This site on aspartate 1-decarboxylase asks a binder to satisfy two kinds of chemistry at once. Aromatic and aliphatic side chains on its strands and loops offer nonpolar surface to cover, but they lie among charged groups that are costly to strip of water unless they receive a partner.

Target sequence: MLMNMLRSLLKSKIHRATVTGGDVNYIGSITIDKKLMDLVDLWSGEEVLVVDNTNGERLVTYAIEGEENSGVIFMNGAAAHKIKKGDSITIIAFAQSETRIKSKVILVGKDNKFVNFLGE

The starting binder is a 118-residue nanobody: QVQLVESGGGLVQPGGSLRLSCVASGFTSKQYRMNWFRQAPGKEREFVAGVIGTGGTTYYADSVKGRFTVSRDDAKNTVYLQMNSLKPEDTGVYYCKRTDMPSLDYLWGQGTQVTVSS

Computed backbone of the complex, before any changes:
Amino acid sequence: MLMNMLRSLLKSKIHRATVTGGDVNYIGSITIDKKLMDLVDLWSGEEVLVVDNTNGERLVTYAIEGEENSGVIFMNGAAAHKIKKGDSITIIAFAQSETRIKSKVILVGKDNKFVNFLGE
Amino acid sequence: QVQLVESGGGLVQPGGSLRLSCVASGFTSKQYRMNWFRQAPGKEREFVAGVIGTGGTTYYADSVKGRFTVSRDDAKNTVYLQMNSLKPEDTGVYYCKRTDMPSLDYLWGQGTQVTVSS
Repeated sequence: MLMNMLRSLLKSKIHRATVTGGDVNYIGSITIDKKLMDLVDLWSGEEVLVVDNTNGERLVTYAIEGEENSGVIFMNGAAAHKIKKGDSITIIAFAQSETRIKSKVILVGKDNKFVNFLGE
Repeated sequence: QVQLVESGGGLVQPGGSLRLSCVASGFTSKQYRMNWFRQAPGKEREFVAGVIGTGGTTYYADSVKGRFTVSRDDAKNTVYLQMNSLKPEDTGVYYCKRTDMPSLDYLWGQGTQVTVSS
């Protein structure tokens, strides 16, 4: 029995969002519509892995809330070199836990609007 | 002094158009996330439209998509909201908001009234 093992477990996932733009001149982060962040229990400042489904790139950055219900997914700073407007991405956050946690995973659709929760 | 000043509101009939202006002073608007919000009586302020990045990426609330256009004139340090096909539910006070990234510190303008009525 492993009583004190910390595991890095899936906590939050936003699946197949569309990048709405980017600017290499902004301070590094990813701006995400706050509605989507709330749905998956993701906070501003939280570390995220971003996987680009379109080009296969992946990178680590942190999330910053964008305007609620705006559909914004905006790449700030160096990430904008690799992940471009129009790309399909998946945004993933992990938590360290000694016990199992229930992840929150959503699928987004047109204009980055919530479609439904996914089981993962 | 850092401020945002909205203008261009007024009374208009349903189906009409208005253009709002938000003049920025004391900072360069293209360096910030610039948004329009509106507030109907008895309701919370709600997002309408915004522009972000030096390349001017725009985004819109569902309720205004296709009818409203946000734009930015860097030479005049001014953000515009072109409102077409206005409906009574568009009635409210329209505010310009500046948001600093990544700190998310913000600044509101004083607002301009838009009334859509027969």

All structures and all shifts in binding described here are computed predictions, and none is confirmed by measurement. Numbering is sequential along each chain and follows no antibody scheme.

In the starting model, binder R33, N35, F37, F47 and K97 surround target E67. The CDR2 loop meets target D23, Y26, V72 and F74, while CDR3 covers target Y26, I27, I64 and E65. Each variant is made from, and compared with, the parent sequence, meaning the best design so far.

## Variant 1: Y59L

Given Y59L, the variant is expected to fall far short of the parent sequence in binding the target. Binder Y59 in CDR2 rests against target V72, and with leucine the model finds no reliable binding arrangement. Leucine is also nonpolar, so the reach, ring or hydroxyl of tyrosine probably matters. The change is dropped.

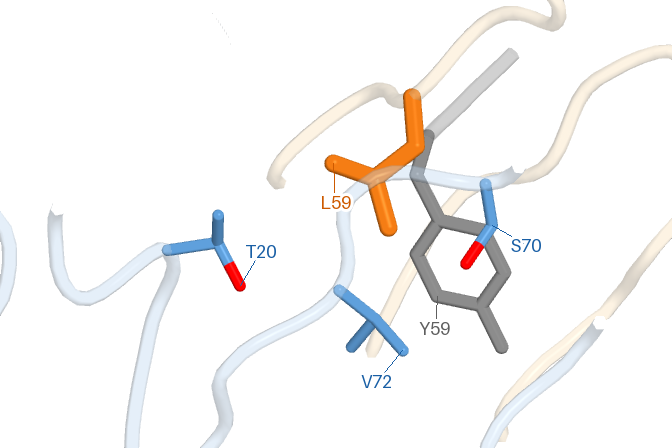
Binder change Y59L, with the old side chain in gray, the new one in orange, and target T20, S70 and V72 in blue. The close-ups each come from a single predicted structure, whose polar contacts are dashed; the text goes by what most predictions agree on, which may be fewer bonds.

## Variant 2: I52M and T57I

With I52M and T57I, the binder is predicted to underperform the parent sequence by a wide margin. Both original CDR2 residues lie against target F74, and binder I52 also meets target Y26. The variant cannot be placed with confidence. A longer methionine or bulkier isoleucine may fit poorly against these rings, but their effects cannot be separated. Neither is kept.

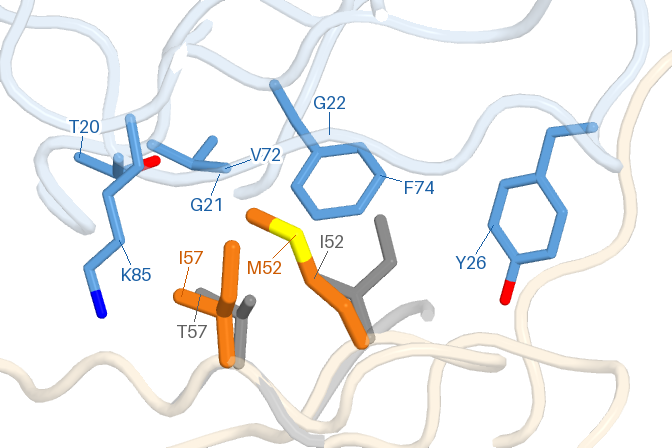
Binder changes I52M and T57I, overlaid on the parent's pose, with target T20, G21, G22, Y26, V72, F74 and K85.

## Variant 3: Y59F

Against the target, the Y59F form is predicted to perform far worse than the parent sequence. Phenylalanine preserves the ring that meets target V72, yet no dependable complex emerges. This implicates the hydroxyl, which leucine also lacks, although the parent's contacts do not show why it matters. Tyrosine stays.

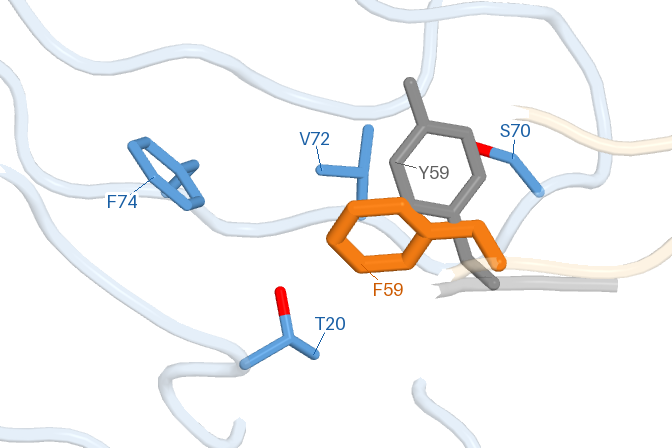
Binder change Y59F beside target T20, S70, V72 and F74.

## Variant 4: G53D and M101F

Together, G53D and M101F amount to a large downgrade in predicted binding. Binder G53 in CDR2 hydrogen-bonds through its backbone to target Y26, and binder M101 in CDR3 leans on the same residue. The variant has no well-defined placement. Aspartate may restrict a backbone that needs glycine's freedom, or the rigid phenylalanine may crowd the site. Both are discarded.

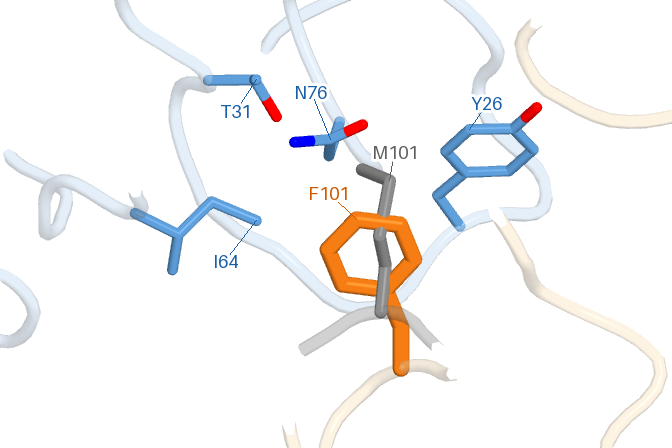
Binder change M101F beside target Y26, T31, I64 and N76.

## Variant 5: Q31R and T57D

The mutant carrying Q31R and T57D is expected to bind the target more avidly than the parent sequence. Binder position 31 in CDR1 only grazes target Y26, as either glutamine or arginine. Binder D57 retains threonine's contact with target F74 and adds a salt bridge to target K85. Elsewhere, binder R33 settles against target E67, and binder Y59 gains a hydrogen bond to the backbone of target T20.

The new charge pair is a plausible source of the gain, but this variant isolates neither change. Both enter the parent sequence.

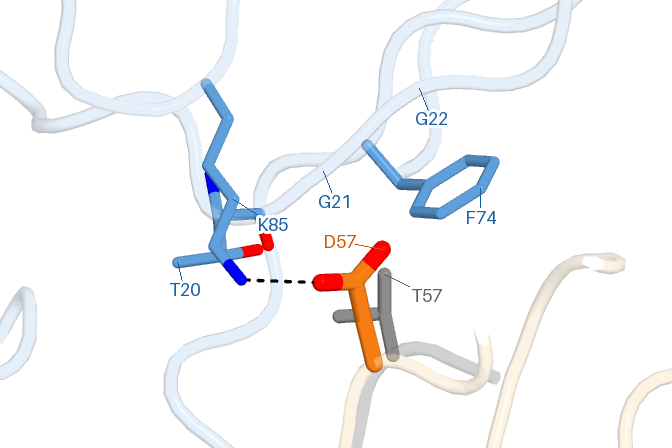
Binder change T57D beside target T20, G21, G22, F74 and K85.

## Variant 6: R33Y

Given R33Y, predicted binding falls far below that of the parent sequence. Binder R33 in CDR1 lies against target E67, forms a salt bridge with it, and hydrogen-bonds to the backbone of target E65. With tyrosine, the model settles on no convincing complex. In this background the neutral ring apparently gains nothing to offset those interactions, and the change is not adopted.

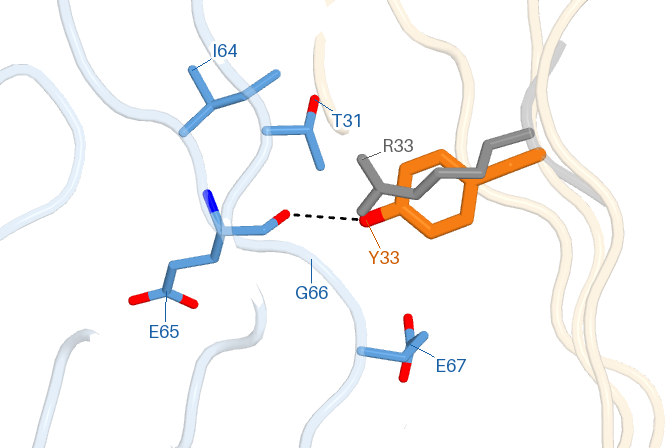
Binder change R33Y beside target T31, I64, E65, G66 and E67.

## Variant 7: M101I

With M101I, the binder is predicted to outperform the parent sequence. Isoleucine touches target Y26 as methionine does, while binder R33 loses its close packing with target E67 but keeps the salt bridge. These contacts do not explain the gain. A shorter, branched side chain may give up less flexibility on binding. I101 is carried forward.

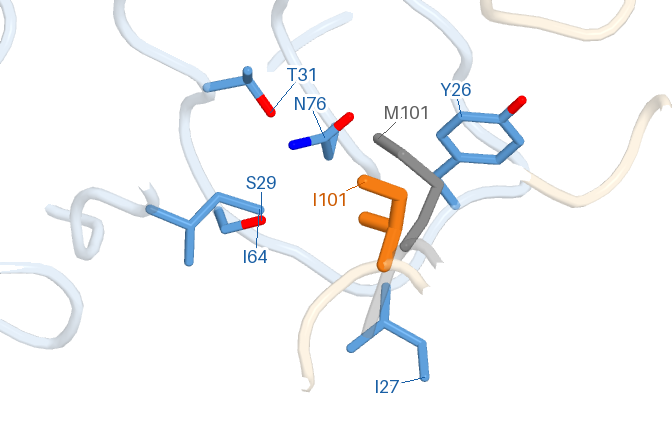
Binder change M101I among target Y26, I27, S29, T31, I64 and N76.

## Variant 8: N35V

The N35V form is modelled as binding worse than the parent sequence. Binder N35 in CDR1 both touches target E67 and hydrogen-bonds to it, whereas valine offers only the contact. Binder Y59 now meets and hydrogen-bonds to target E67, and binder Y32 gains a backbone hydrogen bond to target Y26, but binder L104 leaves target I64 and E65.

The new bonds apparently do not repay the lost CDR3 packing and the removal of an amide donor beside the carboxylate. Asparagine stays.

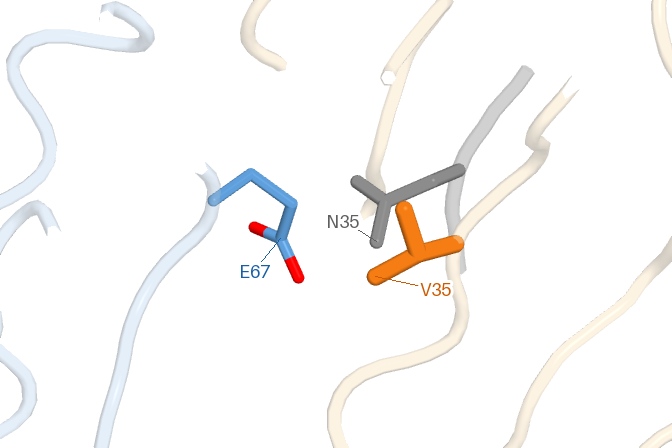
Binder change N35V beside target E67.

## Variant 9: T54Y

T54Y is a large downgrade to computed binding. Binder T54 in CDR2 hydrogen-bonds to target D23 through both backbone and side chain, and the variant cannot be positioned reliably. Tyrosine carries its hydroxyl much farther from the backbone, probably too far to reproduce that compact arrangement. The change is dropped.

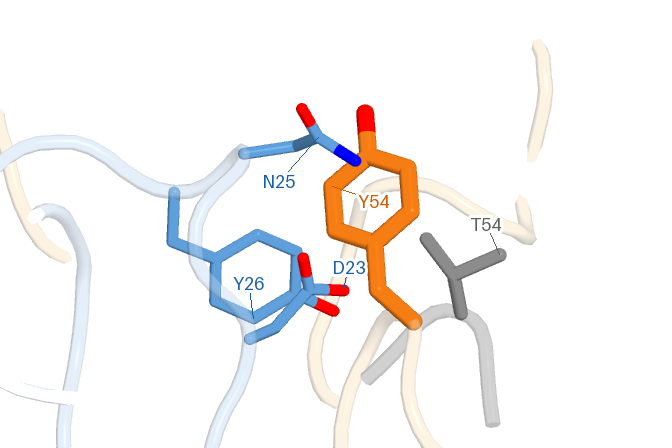
Binder change T54Y, overlaid on the parent's pose, with target D23, N25 and Y26.

## Variant 10: Y59F and L104F

The mutant combining Y59F and L104F is expected to bind far less avidly than the parent sequence. In the parent, binder Y59 contacts target V72, and binder L104 in CDR3 covers target I64 and E65. The variant's interface is too uncertain to read. Since Y59F alone is strongly unfavorable in the starting design, the result says little about a larger side chain at binder position 104. Neither change is kept.

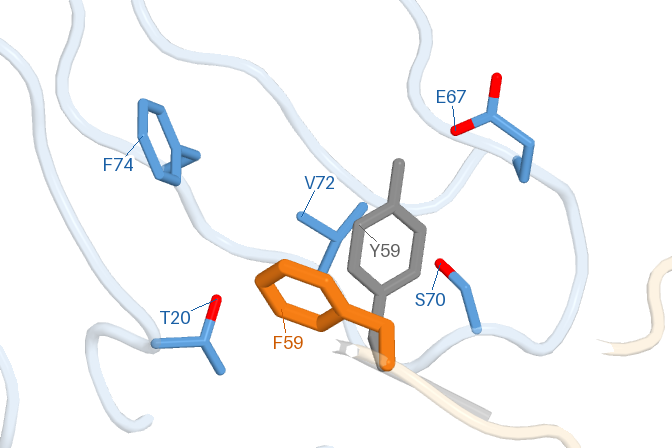
Binder change Y59F beside target T20, E67, S70, V72 and F74.

## Variant 11: P102L

Given P102L, the variant is expected to roughly equal the parent sequence in binding. Binder P102 in CDR3 sits on a nonpolar patch formed by target I27, Y62 and I64. Leucine keeps target I27 and Y62 but loses I64, suggesting that another aliphatic residue can cover the patch adequately. With no clear gain, proline stays.

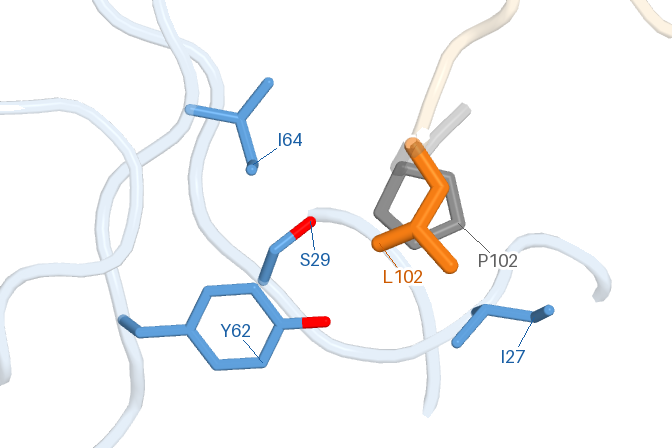
Binder change P102L beside target I27, S29, Y62 and I64.

## Variant 12: R33L and T54N

With R33L and T54N, the binder is predicted to underperform the parent sequence severely. Binder R33 engages target E65, G66 and E67, and binder T54 bonds to target D23; the variant yields no trustworthy complex. Leucine cannot form arginine's salt bridge, and asparagine may misplace the donor that threonine supplies. Either could be responsible, and both are discarded.

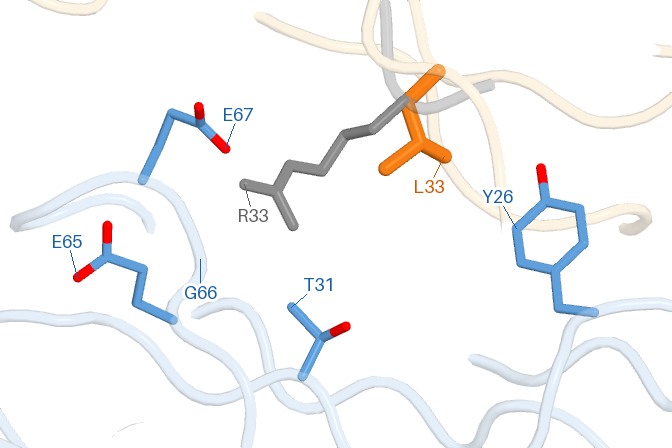
Binder change R33L, overlaid on the parent's pose, with target Y26, T31, E65, G66 and E67.

## Variant 13: R33Y

On the present parent sequence, the R33Y form is predicted to bind better. Where arginine engages target E65, G66 and E67, tyrosine lies against target Y26, T31 and F74 and hydrogen-bonds to target T31 and N76. A ring tipped with a hydroxyl suits this mixed aromatic and polar surface. Binder I52 and I101 lose their packing with target Y26, and binder D57 shifts its packing from target F74 to K85.

This sequence differs from variant 6 only in having I101, so the value of Y33 depends on binder position 101. Isoleucine may leave room for the ring that methionine denies. Y33 joins the parent sequence.

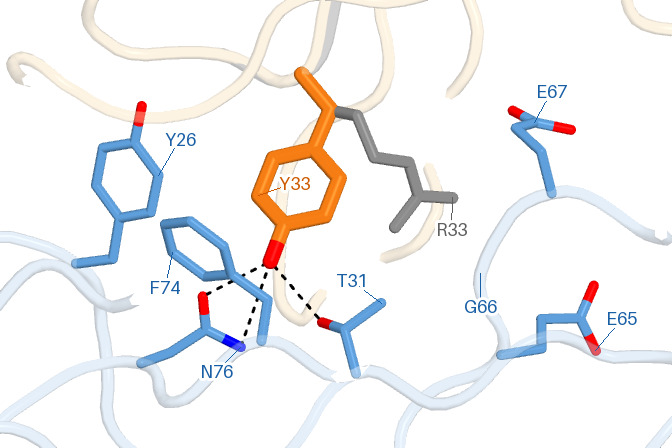
Binder change R33Y among target Y26, T31, E65, G66, E67, F74 and N76.

## Variant 14: P102F

P102F is a steep downgrade to predicted binding. Proline fits against target I27, Y62 and I64, whereas phenylalanine leaves the binder without a credible placement. Leucine is tolerated here in an earlier parent, so the size and rigidity of the aromatic ring are likelier causes than the loss of proline itself. The change is dropped.

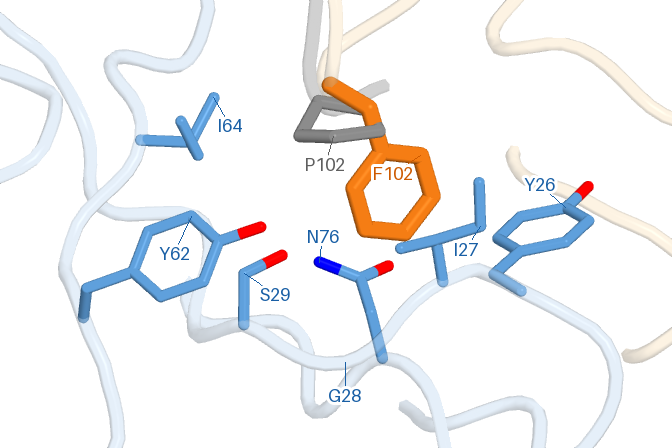
Binder change P102F, overlaid on the parent's pose, with target Y26, I27, G28, S29, Y62, I64 and N76.

## Variant 15: R31Q

The R31Q mutant is expected to bind far less avidly than the parent sequence. Binder R31 only brushes target Y26, while the restored glutamine contacts target Y26 and I27 and hydrogen-bonds to the backbones of target N25 and I27. Binder D57 and Y59 also gain contacts, with target F74 and S70 respectively.

Binder Y33, however, loses its packing with target Y26 and T31 and its hydrogen bond to the latter, gaining one to the backbone of target E65. Arginine may therefore help indirectly, by leaving the tyrosine well seated. R31 is retained.

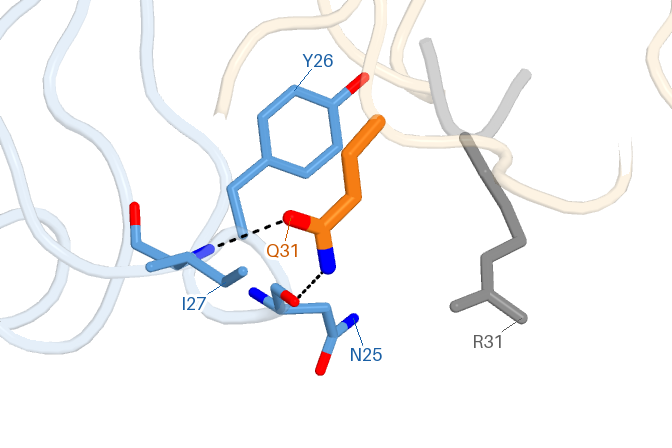
Binder change R31Q beside target N25, Y26 and I27.

## Variant 16: D57T and I101M

Given D57T and I101M, the variant is expected to fall far short of the parent sequence in binding. Binder D57 pairs with target K85, while binder I101 makes only glancing contact with target I27, S29, T31, I64 and N76. No reliable complex is obtained. The variant both removes a charge pair and recreates the Y33 and M101 combination of variant 6, so either change may contribute. Neither is kept.

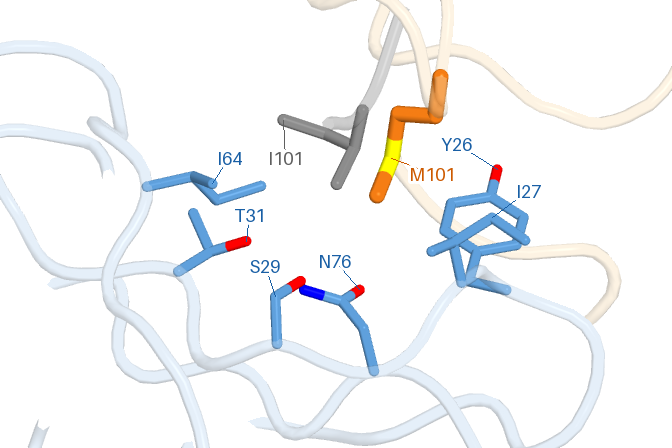
Binder change I101M among target Y26, I27, S29, T31, I64 and N76.

## Variant 17: D57T

With D57T alone, the binder is predicted to underperform the parent sequence greatly. Threonine gives up the packing and salt bridge with target K85 and merely skims target T20, G21 and F74. Binder Y59 also loses its bond to the backbone of target T20, and binder P102 loses target I64. This isolates the value of aspartate, whose charge pair probably steadies the wider interface. D57 is retained.

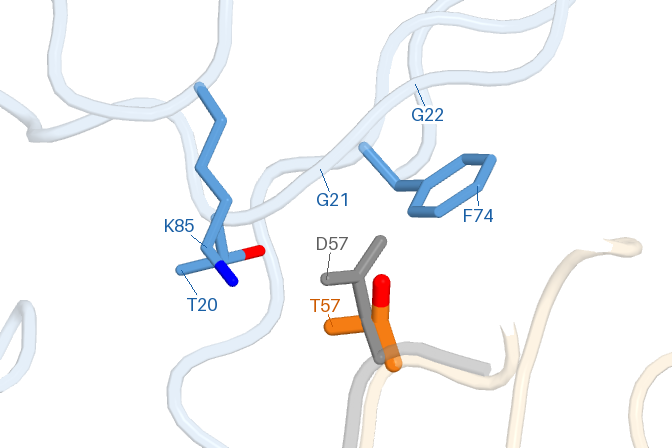
Binder change D57T beside target T20, G21, G22, F74 and K85.

## What the predictions favor

The best design is variant 13, which carries Q31R, R33Y, T57D and M101I. It is predicted to bind far better than the starting nanobody, and its interface is modelled with confidence.

Final sequence: QVQLVESGGGLVQPGGSLRLSCVASGFTSKRYYMNWFRQAPGKEREFVAGVIGTGGDTYYADSVKGRFTVSRDDAKNTVYLQMNSLKPEDTGVYYCKRTDIPSLDYLWGQGTQVTVSS

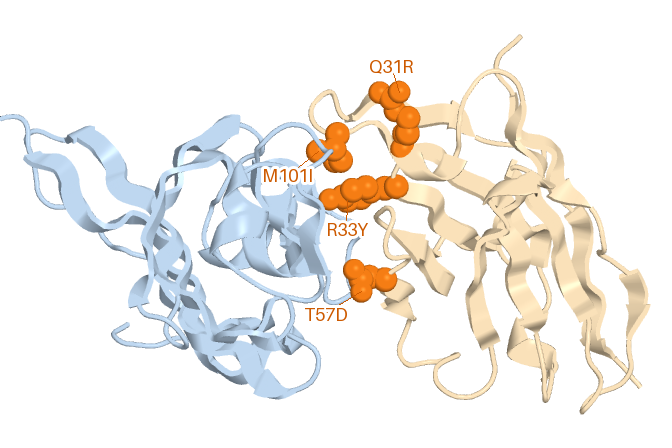
The final complex, with the target in pale blue, the binder in pale orange, and the side chains that differ from the start as orange spheres.

The predictions favor a binder that gives the target's charges partners. Binder D57 pairs with target K85, and binder N35 and K97 supply an amide and a positive charge to target E67, flanked by framework F37 and F47. Framework D62 and K65 pair with target K113 and D111. Of these binder positions, only 35 and 57 are tested.

Hydroxyl groups of suitable reach are also favored: a short threonine at binder position 54 for target D23, tyrosine at 59 for target T20 and V72, and tyrosine at 33 for target Y26, T31, F74 and N76. Binder Y33 is favored in the company of I101 and R31, although both make little contact themselves. The nonpolar patch around target I27, Y62 and I64 suits modest aliphatic side chains, such as binder P102 and L104.

The predictions disfavor aromatic bulk at binder positions 54 and 102, loss of the hydroxyl at 59, the amide at 35 or the charge at 57, and the pairing of Y33 with either M101 or Q31.